Scientist: Which surface of the target does this minibinder cover?

Colleague: A patch of helices and loops on the ferric uptake regulation protein from Pseudomonadota, where nonpolar side chains lie among charged ones. All structures and outcomes here are computed, not measured.

Scientist: The target sequence is: MNDAKEILKKSKLRPTIQRVAIVDYIIEKHKVHITAAKLIKYLKNKKINISLATIYNNLNELADKGILKKFYVNNDKMWFDTNLQDHYHFYDPEKDELIDINKNEISFSKSPKIPNGKVKGSINIIINLKNKN

The starting binder is: MSEEEEQEWLEILVREGSDLLEKVKAEGSKEGIRSAYVLWLLINVSAKQADGDPEKMLQALLNVREDFKKWGEKLSKKMEELIERYKQ

A model of the two together, with the target as the first chain:
């Protein structure tokens, strides 16, 4: 509770009951992948009812402040990630889970020519898993 | 300090925080893991606010240093080394 308020204060965000609860979740779980659905379920168990829109607004604000990263998986739903290092993911659609891939586990034997006037930004890799038959 | 050097130091700061968390996890203390993670978040928030400006980065590091003192004895020496680098 006190730690969550300190992080929010440093982020120049008002420590509303909802924000404190969300940051407490982030701290308690540490190094997790977050969806709005998982977070709503957690907060409901804590007797905090919150709309989907409010959850996304709070998670987006936390990402803007550097507490989370955000990205889409297969243009489907937004995920939030507490691991701020560059890394990649496996996605398991059966379990609806992301698994971190350390950046050094993937190397490119050849890289494409960067268009004139541009520099490389980021590389995002998602490896979709399937059950072994 | 060049943009390349600033990017390098930001990566070191985030990496050292992540390495500290993994080391504390290996040692098994729940309170230690939580404290290291909170410090890592404070480092990342402060670095984001600096937005590559060396003077803002120095202030961000000094602010996190006070939080390290507030949070106790198990702080990384790397923060002190980074502060000394940015004073130059």
């Amino acid at each position: 509770m006190n730690d969550a308020k300190e992080i929010l204060k440093k982020s120049k965000l008002r420590p509303t009951i909802q924000r404190v609860a969300i940051v407490d979740y982030i701290i308690e779980k540490h190094k997790v992948h977050i969806t709005a659905a998982k977070l709503i379920k957690y907060l409901k168990n804590k007797k905090i009812n919150i709309s989907l829109a409010t959850i996304y607004n709070n998670l987006n604000e936390l990402a803007d402040k550097g507490i989370l990263k955000k990205f889409y998986v297969n243009n489907d739903k937004m995920w939030f990630d507490t691991n701020l290092q560059d890394h990649y993911h496996f996605y398991d659609p059966e379990k609806d889970e992301l698994i971190d891939i350390n950046k050094n586990e993937i190397s490119f034997s050849k890289s494409p020519k960067i268009p004139n006037g541009k520099v490389k930004g980021s590389i995002n890799i998602i490896i979709n898993l399937k059950n072994k038959n | 300090m060049s943009e390349e050097e600033e990017q390098e130091w930001l990566e070191i700061l985030v990496r050292e925080g992540s390495d500290l968390l993994e080391k504390v996890k290996a040692e098994g203390s729940k309170e230690g893991i939580r404290s290291a993670y909170v410090l890592w978040l404070l480092i990342n928030v402060s670095a984001k606010q600096a937005d590559g400006d060396p003077e803002k980065m120095l202030q961000a590091l000094l602010n996190v240093r006070e939080d390290f003192k507030k949070w106790g004895e198990k702080l990384s020496k790397k923060m002190e080394e980074l502060i000394e680098r940015y004073k130059q």

Calling the best design so far the parent, what does Y37F+L41I do?

Colleague: In binder helix 2, Tyr37 rests on target Ile26, Ile27 and His30, and Leu41 on target Ile7 and Ile67. Predicted affinity is about level, so the parent stays. Both replacements keep those contacts and Phe37 adds target Thr82, suggesting that similar nonpolar shapes serve equally well.

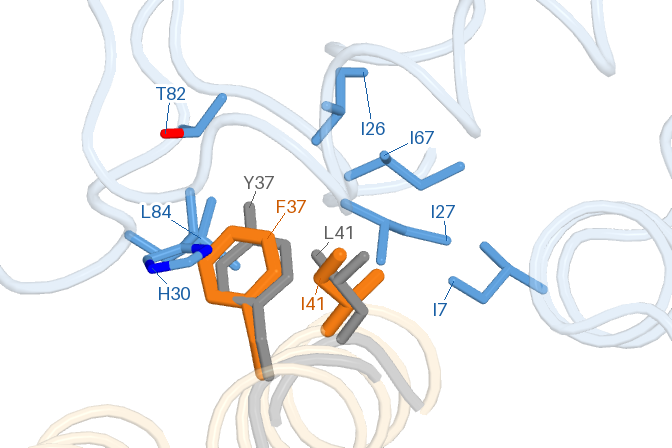
Y37F+L41I near target Ile7, Ile26, Ile27 and His30, with old side chains gray, new ones orange and target residues blue. Dashes in these pictures mark polar contacts in a single prediction; only those that persist from model to model count as bonds in the text.

Scientist: What about R34Y+D67E?

Colleague: Binder Arg34 forms a salt bridge with target Asp3 and touches Ile27; binder Asp67, in helix 3, pairs with target Lys10. The predicted effect is negative. No reliable bound arrangement emerges, so contacts cannot explain why.

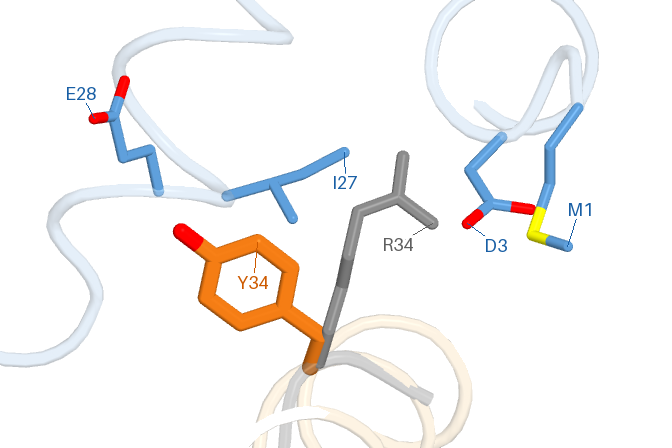
R34Y near target Asp3, Ile27 and Glu28.

Scientist: And N44Y+W71K?

Colleague: Asn44 in binder helix 2 lies against target Leu84, while Trp71 in helix 3 has no lasting target contact. The calculation has no real preference, and the parent remains. Tyr44 adds target Gly66, but Lys71 finds no steady partner.

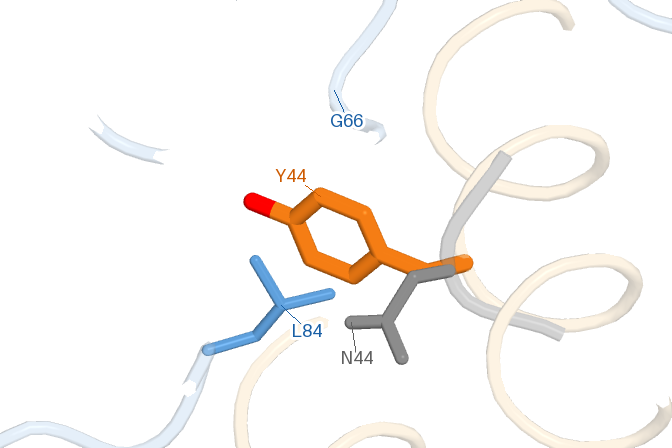
N44Y beside target Gly66 and Leu84.

Scientist: How does R15S+W71R fare?

Colleague: Arg15 in binder helix 1 only grazes target Gln85, and Trp71 is unengaged. Predicted affinity rises sharply, making this variant the parent. Ser15 still grazes Gln85, while Arg71 forms salt bridges with target Asp3 and Glu6. These plausibly outweigh a lost bridge between binder Glu22 and target Lys31, though neither edit is tested alone. Arginine's broad charged group may span acids that lysine did not engage.

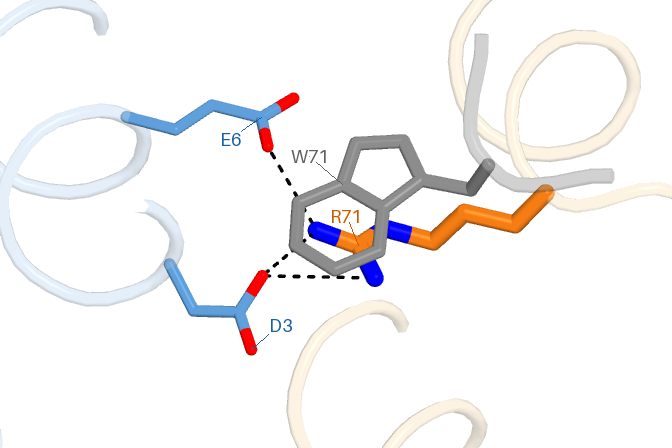
W71R with target Asp3 and Glu6.

Scientist: What happens with V14E+N44S?

Colleague: Val14 in binder helix 1 touches target Gln85. Binder Asn44 now hydrogen-bonds to the backbone of target Thr82, besides touching Leu84. Expected affinity hardly moves, and neither edit is kept. Glu14 bonds to the target backbone at Asp86, and Ser44 at Gly66, perhaps an even exchange.

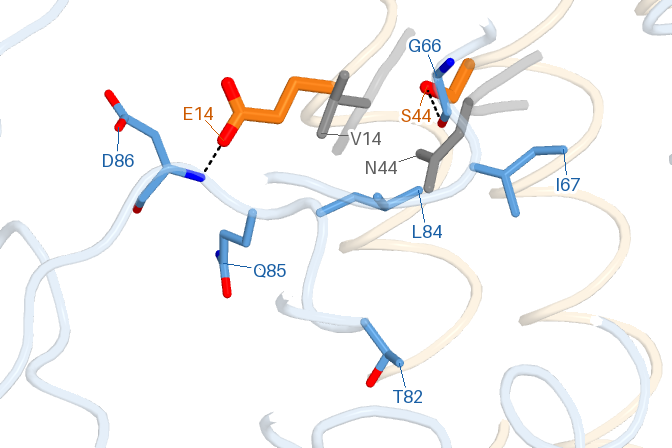
V14E+N44S near target Gly66, Thr82, Gln85 and Asp86.

Scientist: And with L41G+K48T?

Colleague: Binder Leu41 sits among target Ile7, Ile26 and Thr82, and Lys48, further along helix 2, meets target Lys65 and Gly66. The calculation strongly disfavors this variant. Thr48 keeps Gly66 and bonds to the Lys65 backbone, but Gly41 scarcely reaches Ile7. Glycine is the likelier cause, since it removes nonpolar packing and can loosen a helix.

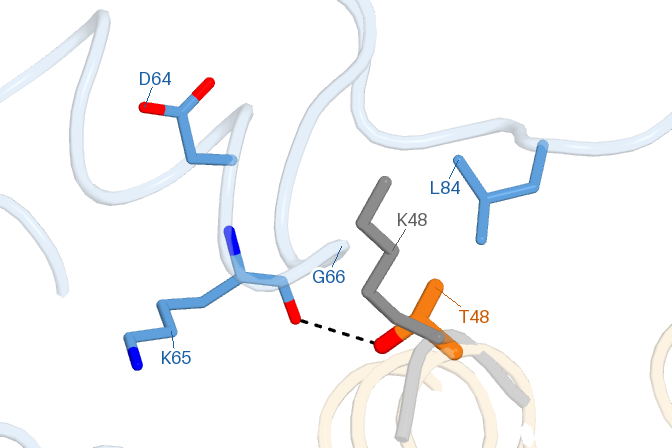
K48T near target Lys65 and Gly66.

Scientist: What does V14Y do?

Colleague: Binder Val14 contacts only target Gln85. The edit is expected to enhance affinity and joins the parent. Tyr14 covers both Leu84 and Gln85, so its ring probably buries more of that target loop.

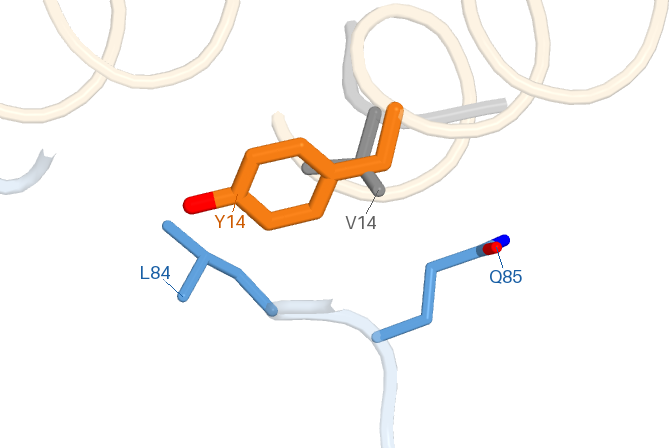
V14Y beside target Leu84 and Gln85.

Scientist: How about R34W?

Colleague: Binder Arg34 pairs with target Asp3 and leans on Ile27. The predicted effect is neutral, so arginine stays. Trp34 hydrogen-bonds to Asp3 and lies against target Ile27 and Glu28, which may compensate for the salt bridge.

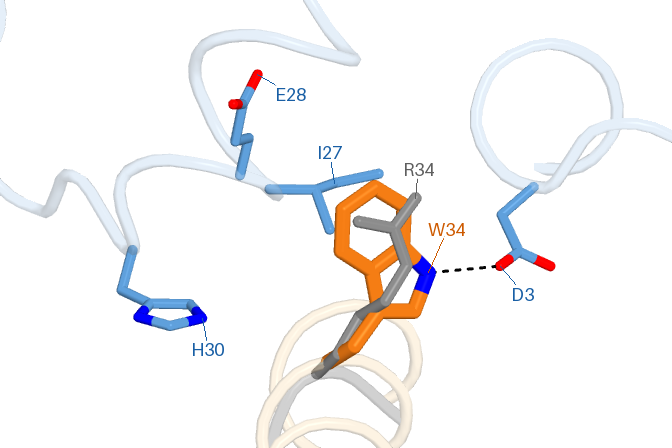
R34W near target Asp3, Ile27 and Glu28.

Scientist: What comes of V45W+D67I?

Colleague: Val45 in binder helix 2 nestles against target Lys10, Ser11 and Ile67. Binder Asp67 bridges to Lys10, though close to the like-charged target Glu6. By the model, this variant is far less likely to bind. Its placement is uncertain; an oversized ring or the removed charge could be responsible.

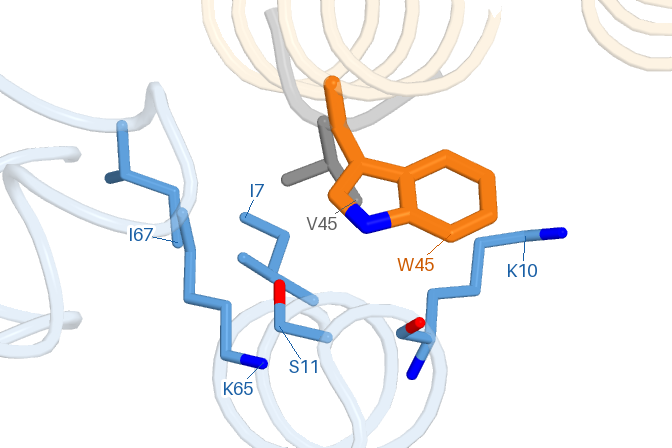
V45W near target Lys10, Ser11 and Ile67.

Scientist: And V45R alone?

Colleague: It replaces that same valine against target Lys10, Ser11 and Ile67. Predicted affinity falls steeply. Arg45 bonds to the Lys10 backbone but leaves Ile67, and binder Leu42 and Gln49 lose their Lys10 contacts. The site seems to suit a compact nonpolar residue.

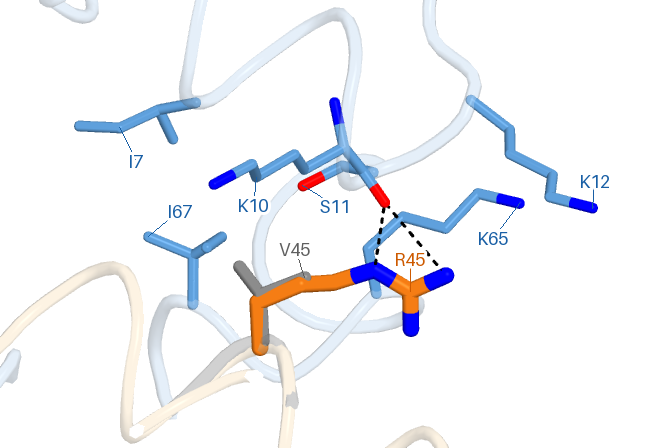
V45R near target Lys10, Ser11, Lys12 and Ile67.

Scientist: What about Y37T+N44V?

Colleague: Binder Tyr37 covers target Ile26, Ile27 and His30, and here bonds to Thr82 and the Lys31 backbone. Binder Asn44 bonds to the backbones of target Ile67 and Thr82, and touches Ile67 and Leu84. The calculation disfavors the pair. Thr37 only skims its neighbors, and Val44 makes contact without hydrogen bonds. Either loss could matter.

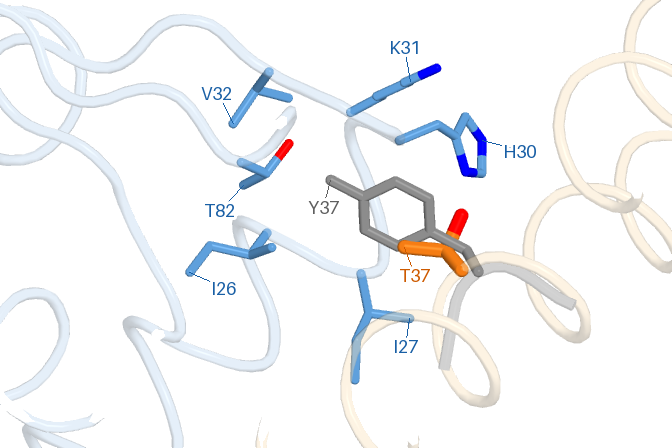
Y37T near target Ile26, Ile27, His30 and Thr82.

Scientist: How does R34K+N44M compare?

Colleague: Binder Arg34 holds target Asp3, and Asn44 the target backbone at Ile67 and Thr82. These edits are expected to reduce affinity. Lys34 retains only target Ile27, Met44 only Leu84, and binder Tyr14 loses its loop contacts. The missing polar bonds are a plausible cause, with each edit's share unknown.

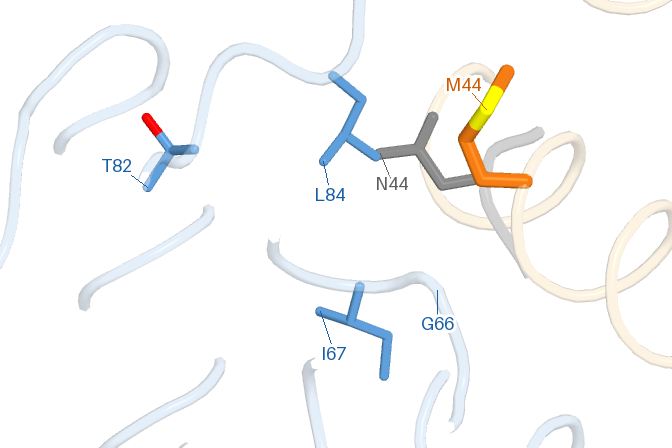
N44M near target Ile67, Thr82 and Leu84.

Scientist: And N44L by itself?

Colleague: Binder Asn44 starts with the same backbone bonds to target Ile67 and Thr82. The predicted effect is strongly negative. Leu44 touches only target Leu84, and binder Tyr14 again leaves the loop. Leucine is close to asparagine in size, so hydrogen bonding probably matters. That fits the tolerance of serine; tyrosine was tolerated in a parent that lacked these bonds.

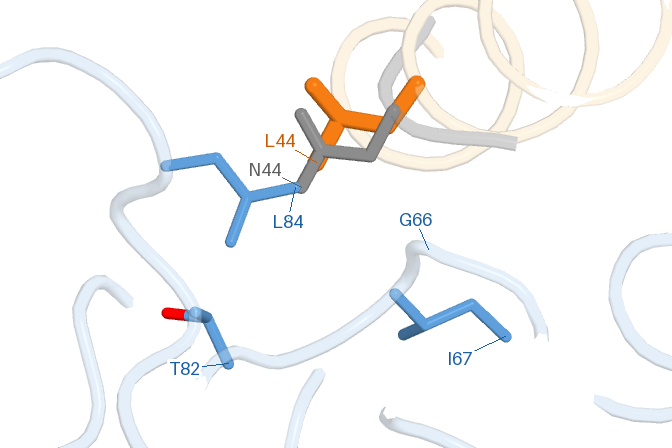
N44L near target Ile67, Thr82 and Leu84.

Scientist: What does Y37V+W40I do?

Colleague: Binder Tyr37 has its contacts with target Ile26, Ile27 and His30 and its bonds to Lys31 and Thr82. Trp40, a helical turn away, lies on target Thr82 and Asn83. Predicted affinity rises, and this becomes the parent. Val37 keeps Ile26 and His30, and Ile40 keeps Thr82. Contacts are lost rather than gained, so they don't explain the improvement.

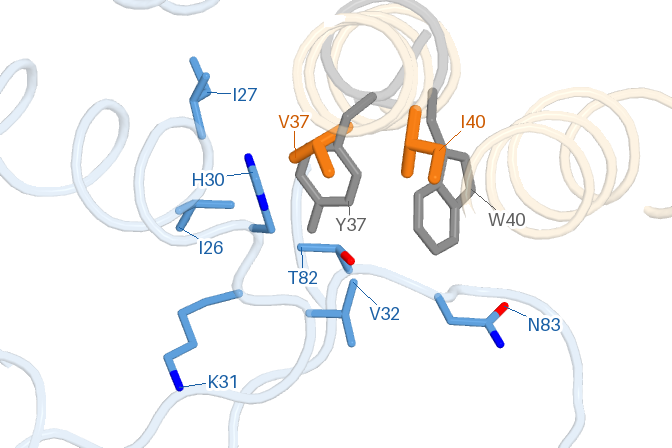
Y37V+W40I near target Ile26, His30, Thr82 and Asn83.

Scientist: How about K30T+N63Y?

Colleague: Lys30 in binder helix 2 brushes target His30, and Asn63 in helix 3 brushes target Lys10. The model makes this variant less likely to bind. Neither new residue steadily engages the target, and binder Asp67 loses its bridge to Lys10, so the cost may be indirect.

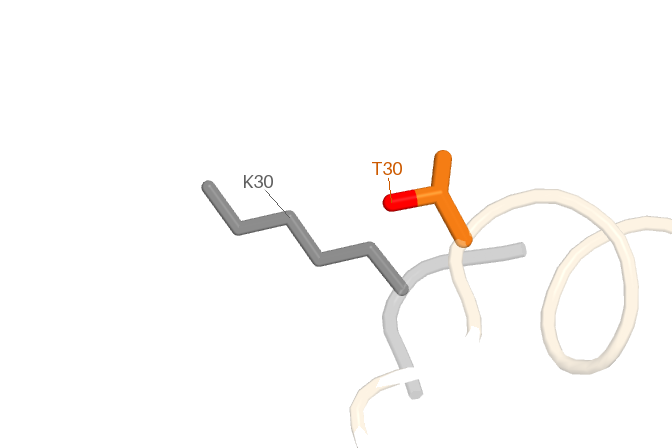
K30T, with no target residue near enough to draw.

Scientist: And I33Q+L41F?

Colleague: Ile33 in binder helix 2 rests on target His30, and Leu41 among target Ile7, Ile26 and Thr82. Predicted affinity falls a long way. Gln33 lets go of His30, while Phe41 additionally reaches target Ile27 and Ile67. The ring may crowd the site, or the His30 contact may be missed; this pair cannot distinguish them.

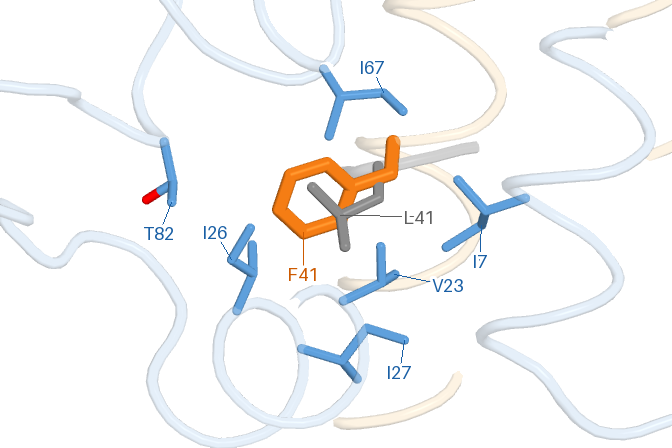
L41F among target Ile7, Ile26, Ile27, Ile67 and Thr82.

Scientist: What happens with L41K?

Colleague: Binder Leu41 again starts against target Ile7, Ile26 and Thr82. The edit is heavily disfavored by the calculation. No dependable complex results, but burying a charge among isoleucines is probably costly.

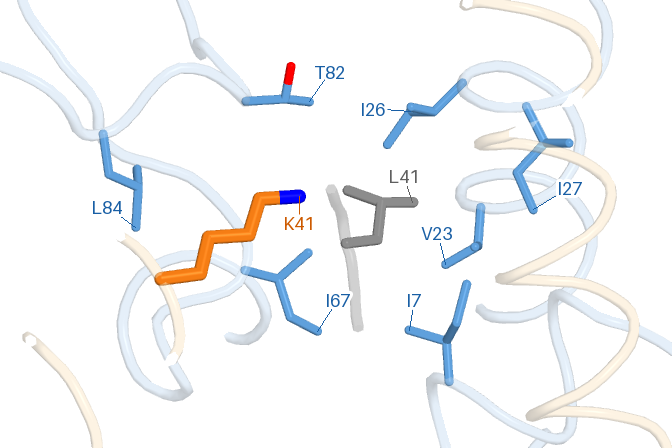
L41K laid onto the parent's pose, near target Ile7, Ile26 and Thr82.

Scientist: And Q49N?

Colleague: Gln49 in binder helix 2 hydrogen-bonds to the backbone of target Lys10. Predicted affinity is essentially unchanged, and the parent stands. Asn49 makes the same bond, so the shorter amide apparently suffices.

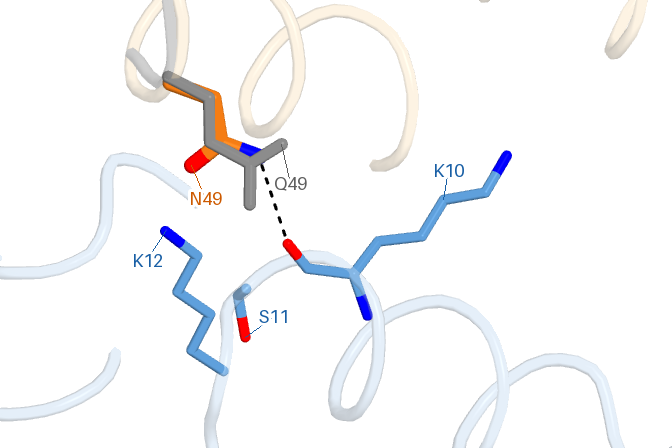
Q49N near target Lys10, Ser11 and Lys12.

Scientist: Which design is best overall?

Colleague: The one carrying V14Y+R15S+Y37V+W40I+W71R. Its modelled interface is confident, and its predicted affinity is far above the start's.

Its sequence is: MSEEEEQEWLEILYSEGSDLLEKVKAEGSKEGIRSAVVLILLINVSAKQADGDPEKMLQALLNVREDFKKRGEKLSKKMEELIERYKQ

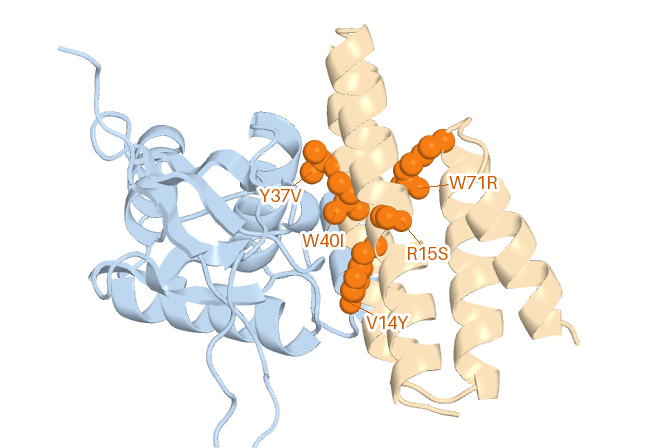
The final complex, with the target pale blue, the binder pale orange and side chains that differ from the start as orange spheres.

Scientist: So what does this target want from a binder?

Colleague: The predictions favor a helix 2 with moderately sized nonpolar side chains: leucine or isoleucine at 41 against target Ile7, valine at 45 against target Ile67, and Val37 together with Ile40. At 44 they favor a hydrogen bond to the target backbone, as asparagine supplies.

On the flanks, they favor binder Tyr14 over target Leu84 and Gln85, and Arg71, introduced with Ser15, facing target Asp3 and Glu6. Binder Asp67's bridge to target Lys10 looks worth keeping, though it is never edited alone. Position 34 accepts arginine or tryptophan, both bonding to target Asp3, and 49 accepts either amide.

They most clearly disfavor lysine at 41, arginine at 45 and leucine at 44. Paired edits also warn against glycine or phenylalanine at 41, tryptophan at 45, and valine or methionine at 44.